An arginine on an exposed loop is the landmark of this site, with basic side chains scattered around it and a few greasy ones between them. It belongs to an AbiEi family antitoxin domain-containing protein from Corynebacterium hesseae, part of a type IV toxin-antitoxin system. The binder is an antibody Fv, a VH paired with a VL. Everything here is computed, structures and outcomes alike: the outcomes come from a model's own judgement of the interface, and nothing is measured.

Target sequence: MKAWTTAELREMGLSKEAIRRKLRAGKLFRVHRGIYSDEWSPLAVARALAHGLSRIHFTGKTAREIHLGRKLTFPLEAEGPRTLKGKNFEVTHSRLSATTKVNDLPVVQVLWAARRLAGLESLVLRPS

Starting Fv, VH then VL: VH: QVQLQESGPGLVAPSQSLSITCTVSGFSLTDDDMNWVRQPPGKGLEWLGMISYFGYAYYNSALKSRLSISKDNSKSQVFLKMNSLHTDDTARYYCAREDVDTFDYWGQGTTLTVSS VL: DIVLTQSPASLSASVGETVTITCRASGNINKDLAWYQQKQGKSPQLLVYYASELEDGVPSRFSGSGSGTQYSLKINSLQPEDFGSYYCQHLEFAFWTFGGGTKLEIK

This is the structural model for those sequences.
């Protein structure tokens, strides 16, 4: 699965009309304004958002799904420098968060020390 | 064939409210974002706000306390409402369809005059 | 917020001349800039997108250029139908911004 901004599609030589034709043919999906994916799934949308929006990371249930290696579900929950709402995702404004990457997705860190005290060892699945 | 047409009250007194309707054809409001733009006489274009294809609205920050944008997908209509009108709100009001980071189709616009 | 500053605000030129109008952004917009033409009494029409790509049906005498914060629209060999106002436009997330406009008048 691959994602592009409008600028990247233009650099690849796709005209505005070519982009529109691919969207109508179902060969390209608009994840959000200026952000496209070749596949429509929660994981593909998450990767497209991470690619096209600067300084976002996943949080809430989406972060839980990522850390636990579960299938992602819509709507996606993320944080970033500005509040933004899409059809299948929500970005809330965040002042500060410690983040990491899991499965190449930016995500809020899990403080495993606090969760170890709560007996949630299922969250240690991420190291491979 | 894509068409957009604005309709509104024409003349409104200060402090009252504006309601303008954009009626579209040739595409579905569930597929495309819609924008509102105004132009005071002899002046430039000012973006007012938009409503996304899934129904969420964004507004020009300077005007957001007075603006409301909504739509009815089944009637192919987009609505602009503005409260507490001033004479400075006298302008031609346009709706426009957003396509690939541009506005590719515009209505003819409807003129609002705010005068006592 | 990105602010677009167009110059000149107005310009007089004769048919057959070549003119250039500019749009300066307050920060890097990475060629995410469109140009619109508005003839008197008409709605705006898209001319150029992504700084340099002509919309279908736009005459080749129009050309856009620029990068970073500096962008230009050039009109070669002006025709009578080219007189009117020109606006640059940028999208930042969900918020659109227009430049102040350039009025192109016949000399």
């Amino acid at each position: 699965m691959k994602a592009w901004t409008t600028a990247e599609l233009r650099e690849m030589g796709l005209s505005k009309e070519a982009i529109r034709r691919k969207l109508r043919a179902g060969k390209l999906f608009r994840v959000h304004r200026g952000i496209y994916s070749d596949e429509w799934s929660p994981l593909a949308v998450a990767r497209a958002l991470a690619h096209g929006l600067s300084r976002i990371h996943f949080t809430g249930k989406t972060a839980r799904e990522i850390h636990l290696g579960r299938k992602l579900t819509f709507p996606l929950e993320a944080e970033g420098p500005r509040t933004l709402k899409g059809k299948n995702f929500e970005v809330t404004h965040s002042r500060l968060s410690a983040t990491t990457k899991v499965n190449d997705l930016p995500v809020v860190q899990v403080l495993w020390a606090a969760r170890r005290l709560a007996g949630l060892e299922s969250l240690v699945l991420r190291p491979s | 064939q894509v068409q957009l047409q604005e309709s509104g009250p024409g003349l409104v007194a200060p402090s009252q409210s504006l309601s303008i309707t954009c009626t579209v054809s040739g595409f579905s409001l569930t597929d495309d974002d819609m924008n509102w733009v105004r132009q005071p006489p002899g002046k430039g274009l000012e973006w007012l706000g938009m409503i996304s294809y899934f129904g969420y609205a964004y507004y020009n920050s300077a005007l957001k306390s007075r603006l409301s944008i909504s739509k009815d997908n089944s009637k192919s209509q987009v609505f602009l409402k503005m409260n507490s009108l001033h004479t400075d709100d006298t302008a031609r009001y346009y709706c426009a369809r957003e396509d690939v980071d541009t506005f590719d189709y515009w209505g003819q616009g409807t003129t609002l005059t705010v005068s006592s | 917020d990105i602010v677009l500053t167009q110059s000149p605000a107005s310009l007089s030129a004769s048919v057959g001349e070549t003119v250039t109008i500019t749009c300066r952004a307050s920060g890097n917009i990475n060629k995410d800039l469109a140009w619109y033409q508005q003839k008197q009494g008409k709605s705006p029409q898209l001319l150029v997108y992504y700084a340099s790509e002509l919309e279908d049906g736009v005459p080749s005498r129009f050309s856009g250029s620029g990068s970073g914060t500096q962008y230009s629209l050039k009109i070669n060999s002006l025709q009578p139908e080219d007189f009117g106002s020109y606006y640059c436009q940028h999208l930042e997330f969900a918020f659109w911004t227009f430049g102040g406009g350039t009025k192109l008048e016949i000399k």

The arginine is Arg33 of the target. Near it lie His32, Gly34, Ile35 and Leu84, while Arg10, Lys16, Ile19 and Arg20 line a helical flank. Binder residues carry the prefix H: or L:, and target residues carry none. Numbering runs sequentially along each chain, so it departs from the usual antibody schemes.

The first step puts aspartate in place of L:Ala94, in CDR-L3. The starting Fv has no confidently modelled placement on the target, so the alanine's contacts cannot be described. L:Ala94Asp on the target: probable improvement. The mutation enters the template. In the new model the backbone of L:Asp94 hydrogen-bonds to Arg33 and its side chain rests against Leu84. An added negative charge probably suits so basic a surface, though no salt bridge from this residue appears yet.

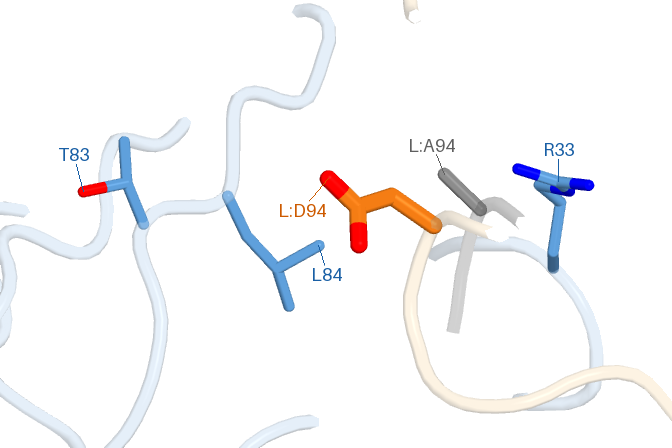
Close-up of L:Ala94Asp with target residues Arg33, Thr83 and Leu84; the old side chain is gray, the new one orange and the target's residues blue. The close-ups each come from a single predicted structure, whose polar contacts are dashed; some don't hold up in repeat predictions, and the text doesn't count them.

Next comes aspartate in place of H:Val100, in CDR-H3. The valine packs against Lys16 and Ile19 of the target. H:Val100Asp is expected to weaken binding, and the template keeps its valine. The variant has no confident placement, so there are no new contacts to read. A plausible reason is that a charged side chain is a poor substitute for a nonpolar one beside Ile19, even with a lysine close by.

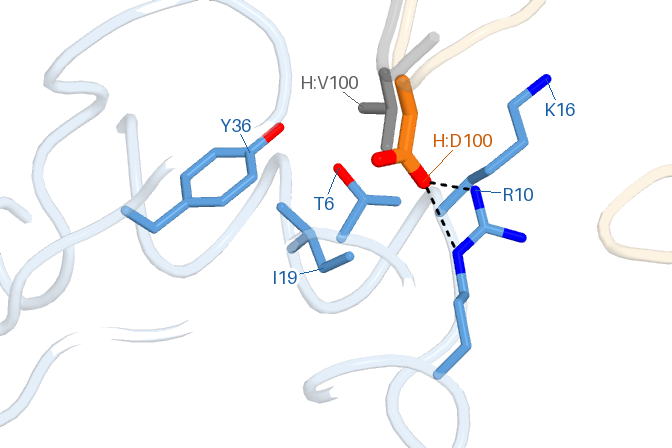
Close-up of H:Val100Asp with target residues Thr6, Arg10, Lys16, Ile19 and Tyr36.

In CDR-H2, asparagine now replaces H:Tyr53, whose ring lies against Lys87. Predicted affinity for the H:Tyr53Asn variant stays about the same, and the template is unchanged. The asparagine holds no steady contact. Elsewhere, H:Asp33 gains a salt bridge with Arg33 and H:Glu98 packs on that arginine, while H:Thr102 loses its hydrogen bond to Lys16. These shifts may offset the lost aromatic contact.

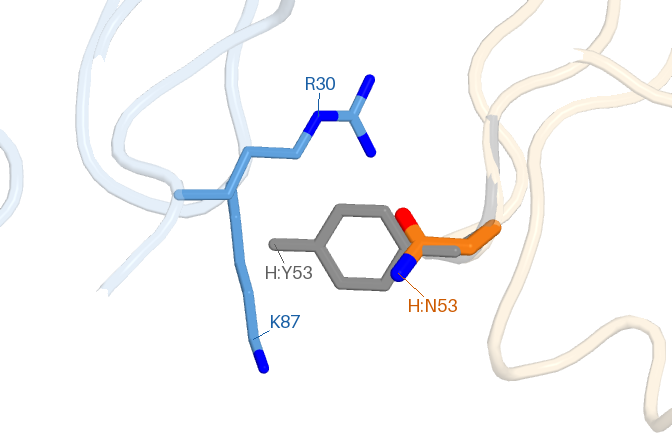
Close-up of H:Tyr53Asn with target residues Arg30 and Lys87.

One position earlier in CDR-H2, leucine takes the place of H:Ser52, which has no steady contact with the target. Predicted binding under H:Ser52Leu is improved, and the leucine is carried forward. It now packs on Arg33. H:Asp33 forms a salt bridge with Arg33, and L:Phe93 gains both a backbone hydrogen bond to Arg33 and packing on Ile35. In exchange, L:Glu53 loses its packing and salt bridge with Arg10, and L:Asp94 loses its backbone hydrogen bond. The likely benefit is size: leucine offers a nonpolar surface that serine lacks.

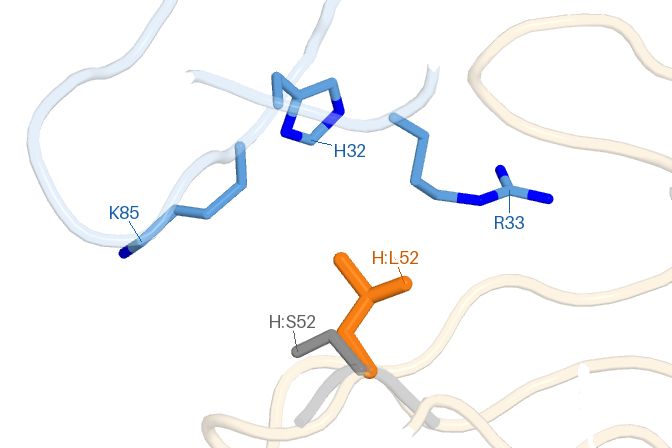
Close-up of H:Ser52Leu with target residues His32, Arg33 and Lys85.

The following step turns to CDR-L3, with alanine in place of L:Trp96, a large side chain that only grazes Arg33. If L:Trp96Ala is tested, it should come out ahead of the running best, so the template takes it on. The alanine also makes only slight contact with Arg33. Further away, H:Asp32 gains a salt bridge with Arg20 and L:Glu53 regains its packing and salt bridge with Arg10; H:Asp33 loses its salt bridge with Arg33, and L:Phe93 its backbone hydrogen bond there. The residue's own contacts do not explain the gain. Relief from bulk is only a possibility.

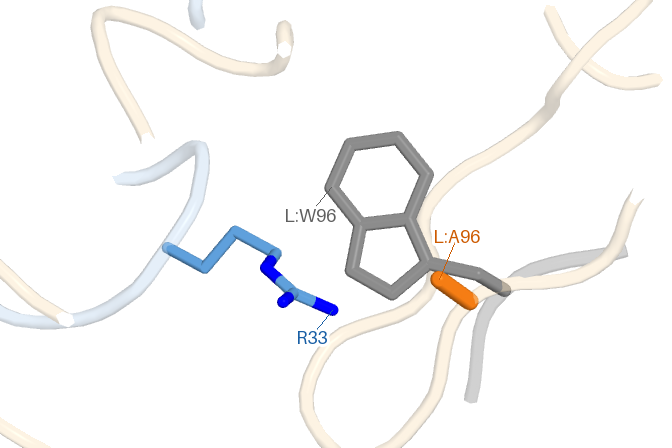
Close-up of L:Trp96Ala with target residue Arg33.

At H:Asn35, in CDR-H1, the mutation is to leucine. The asparagine has only marginal contact with Arg33. It is H:Asn35Leu whose consequences for binding are predicted here: binding worsens, and by a large margin. The template keeps asparagine. The leucine has no steady target contact. Salt bridges from H:Glu98 to Arg33 and from H:Asp99 to Lys16 disappear, as does the backbone hydrogen bond from L:Phe93 to His32; L:Tyr49 packing on Arg10 is the one gain. Exchanging a polar side chain for a greasy one probably disturbs the charged contacts around it.

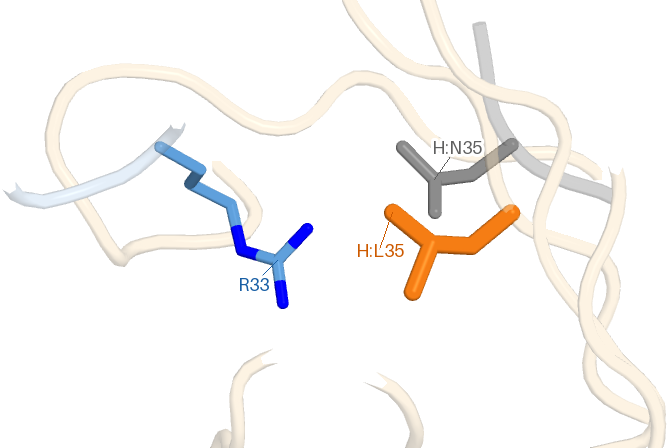
Close-up of H:Asn35Leu with target residue Arg33.

Arginine then replaces H:Tyr58, in CDR-H2. The tyrosine packs on His32, and its side chain hydrogen-bonds to the backbone of Lys85. H:Tyr58Arg on the target: probable impairment. The template does not change. The arginine makes only slight contact with Thr83, although H:Tyr53 now packs on Lys87. Losing an aromatic side chain and adding positive charge beside a lysine are both likely to hurt.

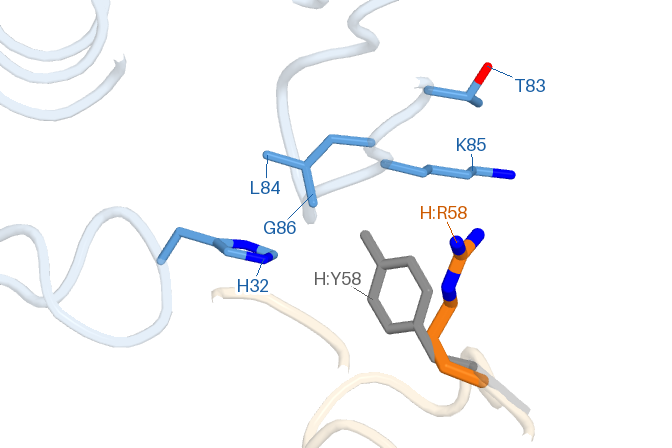
Close-up of H:Tyr58Arg with target residues His32, Thr83, Leu84, Lys85 and Gly86.

L:Leu91, in CDR-L3, packs on Arg33, and aspartate is tried in its place. L:Leu91Asp is expected to weaken binding, so the leucine stays in the template. Yet the aspartate makes a salt bridge with Arg33, and so does H:Asp33; H:Leu52 packs on Arg33 and L:Tyr49 on Arg10. The only listed loss is the backbone hydrogen bond from L:Phe95 to Arg33. These contacts do not account for the result. Perhaps a nonpolar side chain is worth more here than another acid.

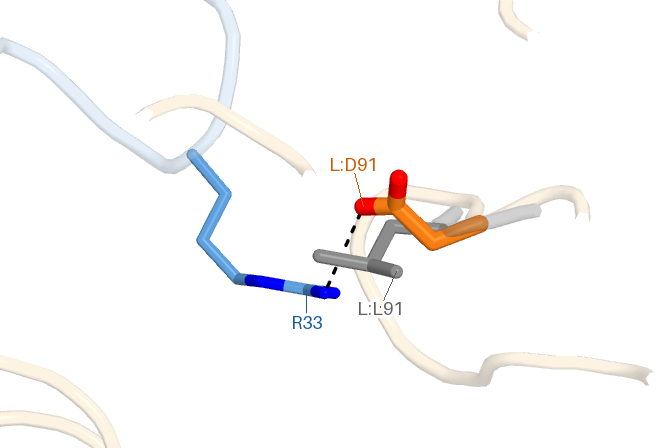
Close-up of L:Leu91Asp with target residue Arg33.

Glutamate now stands in for H:Asp101, in CDR-H3. The aspartate hydrogen-bonds to Thr6 and packs on it. Predicted affinity for the H:Asp101Glu variant stays about the same, and the template retains aspartate. The glutamate keeps both contacts with Thr6, adds a hydrogen bond to Tyr36 and packing on Arg33 and Gly34, and its side chain hydrogen-bonds to the backbone of Gly34. H:Tyr53 also packs on Lys87, while L:Asp56 comes close to the like-charged Glu17. The same charge on a longer side chain plausibly reaches more of the target, but without a predicted advantage.

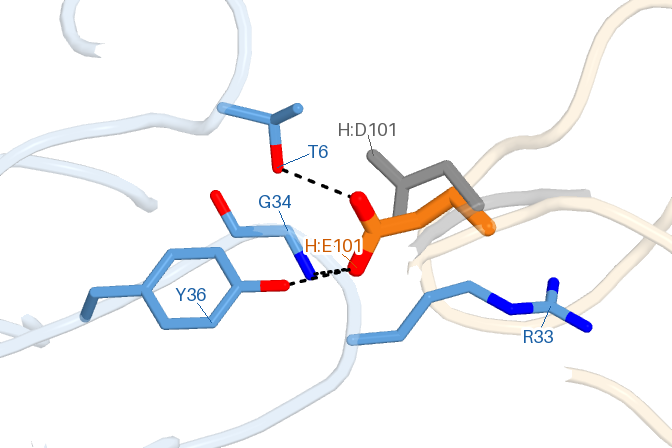
Close-up of H:Asp101Glu with target residues Thr6, Arg33, Gly34 and Tyr36.

H:Val100 is changed again, this time to serine; the valine still packs on Lys16 and Ile19. Predicted binding under H:Val100Ser is impaired, and the template holds on to valine. The serine packs on Lys16 but no longer on Ile19. H:Tyr53 gains packing on Lys87, and L:Asp56 sits near Glu17, an unfavorable pairing of like charges. The smaller, more polar side chain probably gives up useful nonpolar contact.

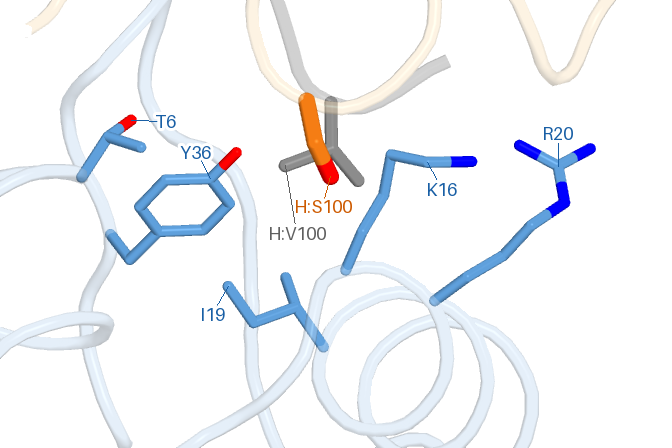
Close-up of H:Val100Ser with target residues Thr6, Lys16, Ile19, Arg20 and Tyr36.

Lysine comes in for L:Phe93, in CDR-L3. The phenylalanine packs on His32, Ile35, Leu53 and Leu84, and its backbone hydrogen-bonds to His32. If L:Phe93Lys is tested, it should come out ahead of the running best, and the lysine joins the template. It keeps all those contacts and adds packing on Arg33. H:Tyr53 packs on Lys87, but L:Asp56 again lies near Glu17 and H:Asp32 loses its salt bridge with Arg20. Lysine's long, partly nonpolar chain may explain how it keeps the greasy contacts; why it does better than phenylalanine is less clear.

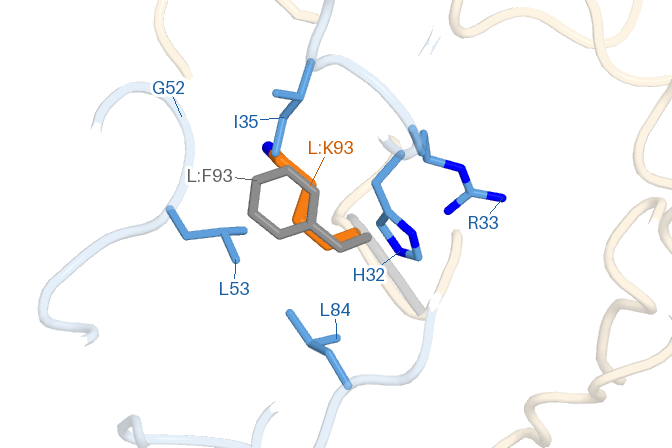
Close-up of L:Phe93Lys with target residues His32, Arg33, Ile35, Gly52, Leu53 and Leu84.

Arginine is next placed at L:Tyr49, a framework position whose tyrosine packs on Lys16. It is L:Tyr49Arg whose consequences for binding are modelled here: binding worsens. The tyrosine remains in the template. The arginine still packs on Lys16, but now sets like charge against like. H:Asp32 gains a salt bridge with Arg20, and H:Arg97 is no longer close to Arg24, yet packing is lost between H:Tyr53 and Lys87 and between H:Val100 and Ile19. Repulsion between positive charges is a likely contributor.

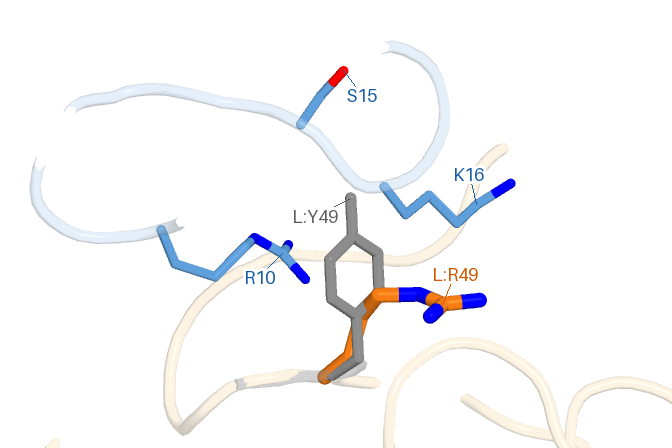
Close-up of L:Tyr49Arg with target residues Arg10, Ser15 and Lys16.

H:Glu98, in CDR-H3, forms a salt bridge with Arg33, and the mutation shortens it to aspartate. H:Glu98Asp on the target: probable impairment, and a large one. Glutamate stays in the template. The aspartate also makes the salt bridge. H:Arg97 moves out of range of Arg24, and L:Lys93 loses its backbone hydrogen bond to His32. The contacts explain little of so large a drop; the shorter side chain may simply fit less well.

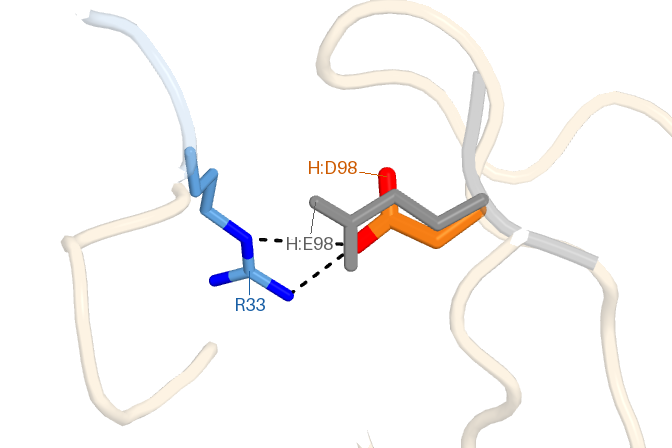
Close-up of H:Glu98Asp with target residue Arg33.

Aspartate returns at H:Val100, now on the updated template, where the valine still packs on Lys16 and Ile19. H:Val100Asp is expected to weaken binding greatly, and valine is kept. This time the aspartate is placed: it packs on Lys16 and hydrogen-bonds to Tyr36. H:Asp32 bridges to Arg20, H:Glu98 packs on Arg33 and L:Tyr49 on Arg10, but L:Glu53 loses its packing and salt bridge with Arg10. As with serine, the contact with Ile19 is gone, which suggests that polar gains do not replace it.

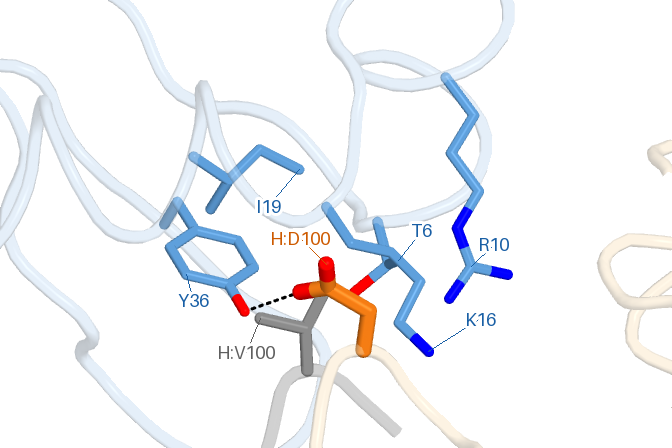
Close-up of H:Val100Asp on the updated template with target residues Thr6, Arg10, Lys16, Ile19 and Tyr36.

H:Asp101 is also revisited on the updated template, again with glutamate; the aspartate hydrogen-bonds to Thr6 and packs on it. Predicted affinity for the H:Asp101Glu variant stays about level, so the template is left alone. The glutamate keeps its hold on Thr6, adds a hydrogen bond to Tyr36, packs on Gly34 and hydrogen-bonds through its side chain to that glycine's backbone. Either acid seems to suit this spot, and the longer reach again brings no clear benefit.

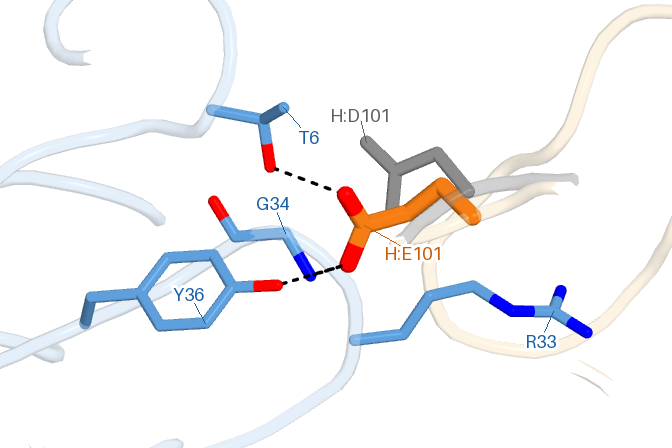
Close-up of H:Asp101Glu on the updated template with target residues Thr6, Arg33, Gly34 and Tyr36.

Valine is tried in place of L:Lys93, which packs on His32, Arg33, Ile35, Leu53 and Leu84 and hydrogen-bonds to His32 through its backbone. Predicted binding under L:Lys93Val is impaired, and lysine stays. Valine packs only on His32, Leu53 and Leu84, and the backbone hydrogen bond is lost. H:Asp32 gains a salt bridge with Arg20, while H:Asn35 and H:Tyr58 gain hydrogen bonds to Arg33 and His32. The shorter side chain probably covers too little of the surface.

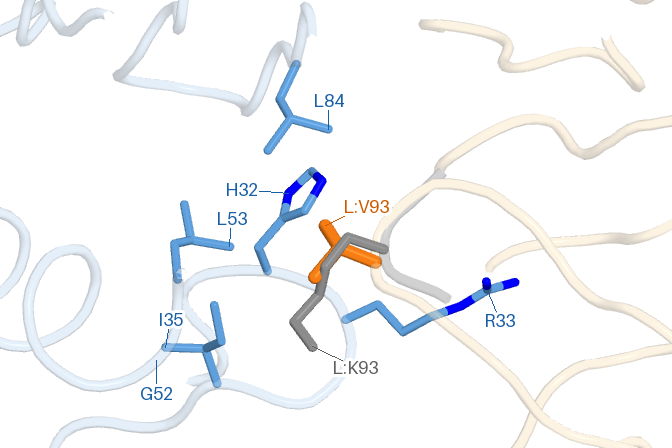
Close-up of L:Lys93Val with target residues His32, Arg33, Ile35, Gly52, Leu53 and Leu84.

The best design is therefore the template carrying L:Ala94Asp, H:Ser52Leu, L:Trp96Ala and L:Phe93Lys. It is predicted to be far better than the starting Fv, with a confidently modelled interface.

Best design, VH then VL: VH: QVQLQESGPGLVAPSQSLSITCTVSGFSLTDDDMNWVRQPPGKGLEWLGMILYFGYAYYNSALKSRLSISKDNSKSQVFLKMNSLHTDDTARYYCAREDVDTFDYWGQGTTLTVSS VL: DIVLTQSPASLSASVGETVTITCRASGNINKDLAWYQQKQGKSPQLLVYYASELEDGVPSRFSGSGSGTQYSLKINSLQPEDFGSYYCQHLEKDFATFGGGTKLEIK

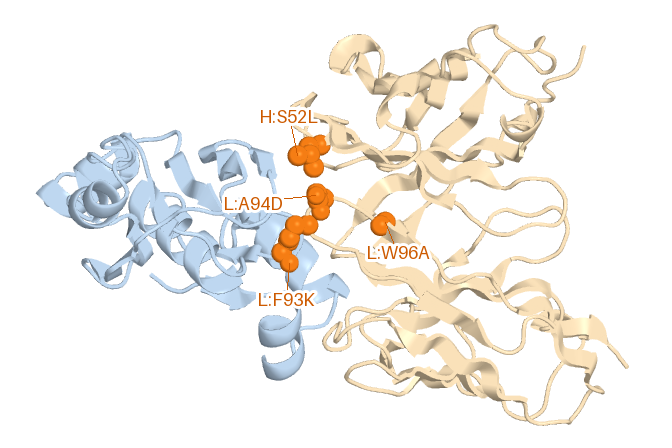
The whole final complex, with the target in pale blue, the binder in pale orange and the side chains that differ from the start as orange spheres.

What this target wants, as far as the predictions go, is acids placed against its basic residues and nonpolar or aromatic contact between them. In the final model H:Glu98 bridges to Arg33, H:Asp99 to Lys16 and Arg20, H:Asp33 to Arg30, L:Glu53 to Arg10, and L:Asp94 to Arg82. The predictions favor keeping glutamate at H:98, where even aspartate costs a great deal, while H:101 accepts either acid.

Charge alone is not enough. H:Val100 is best left nonpolar to cover Ile19, since serine and aspartate both do worse, and L:Leu91 is favored over an acid despite the salt bridge that acid makes. H:Tyr58 and L:Tyr49 are better aromatic than as arginine, which adds positive charge near target lysines. A positive charge is not always harmful, though: at L:93 a long lysine is favored over both the original phenylalanine and the shorter valine.

Leucine at H:52 and alanine at L:96 are each favored in a single comparison, but the reasons remain uncertain, and the leucine's packing on Arg33 is absent from the final model. H:Asn35 should stay polar rather than become leucine. H:Tyr53 tolerates asparagine on an early template, which leaves its value in the final design open. The main things to avoid are polar replacements over Ile19, extra positive charge beside the lysines, and trading a well-placed side chain for one more salt bridge.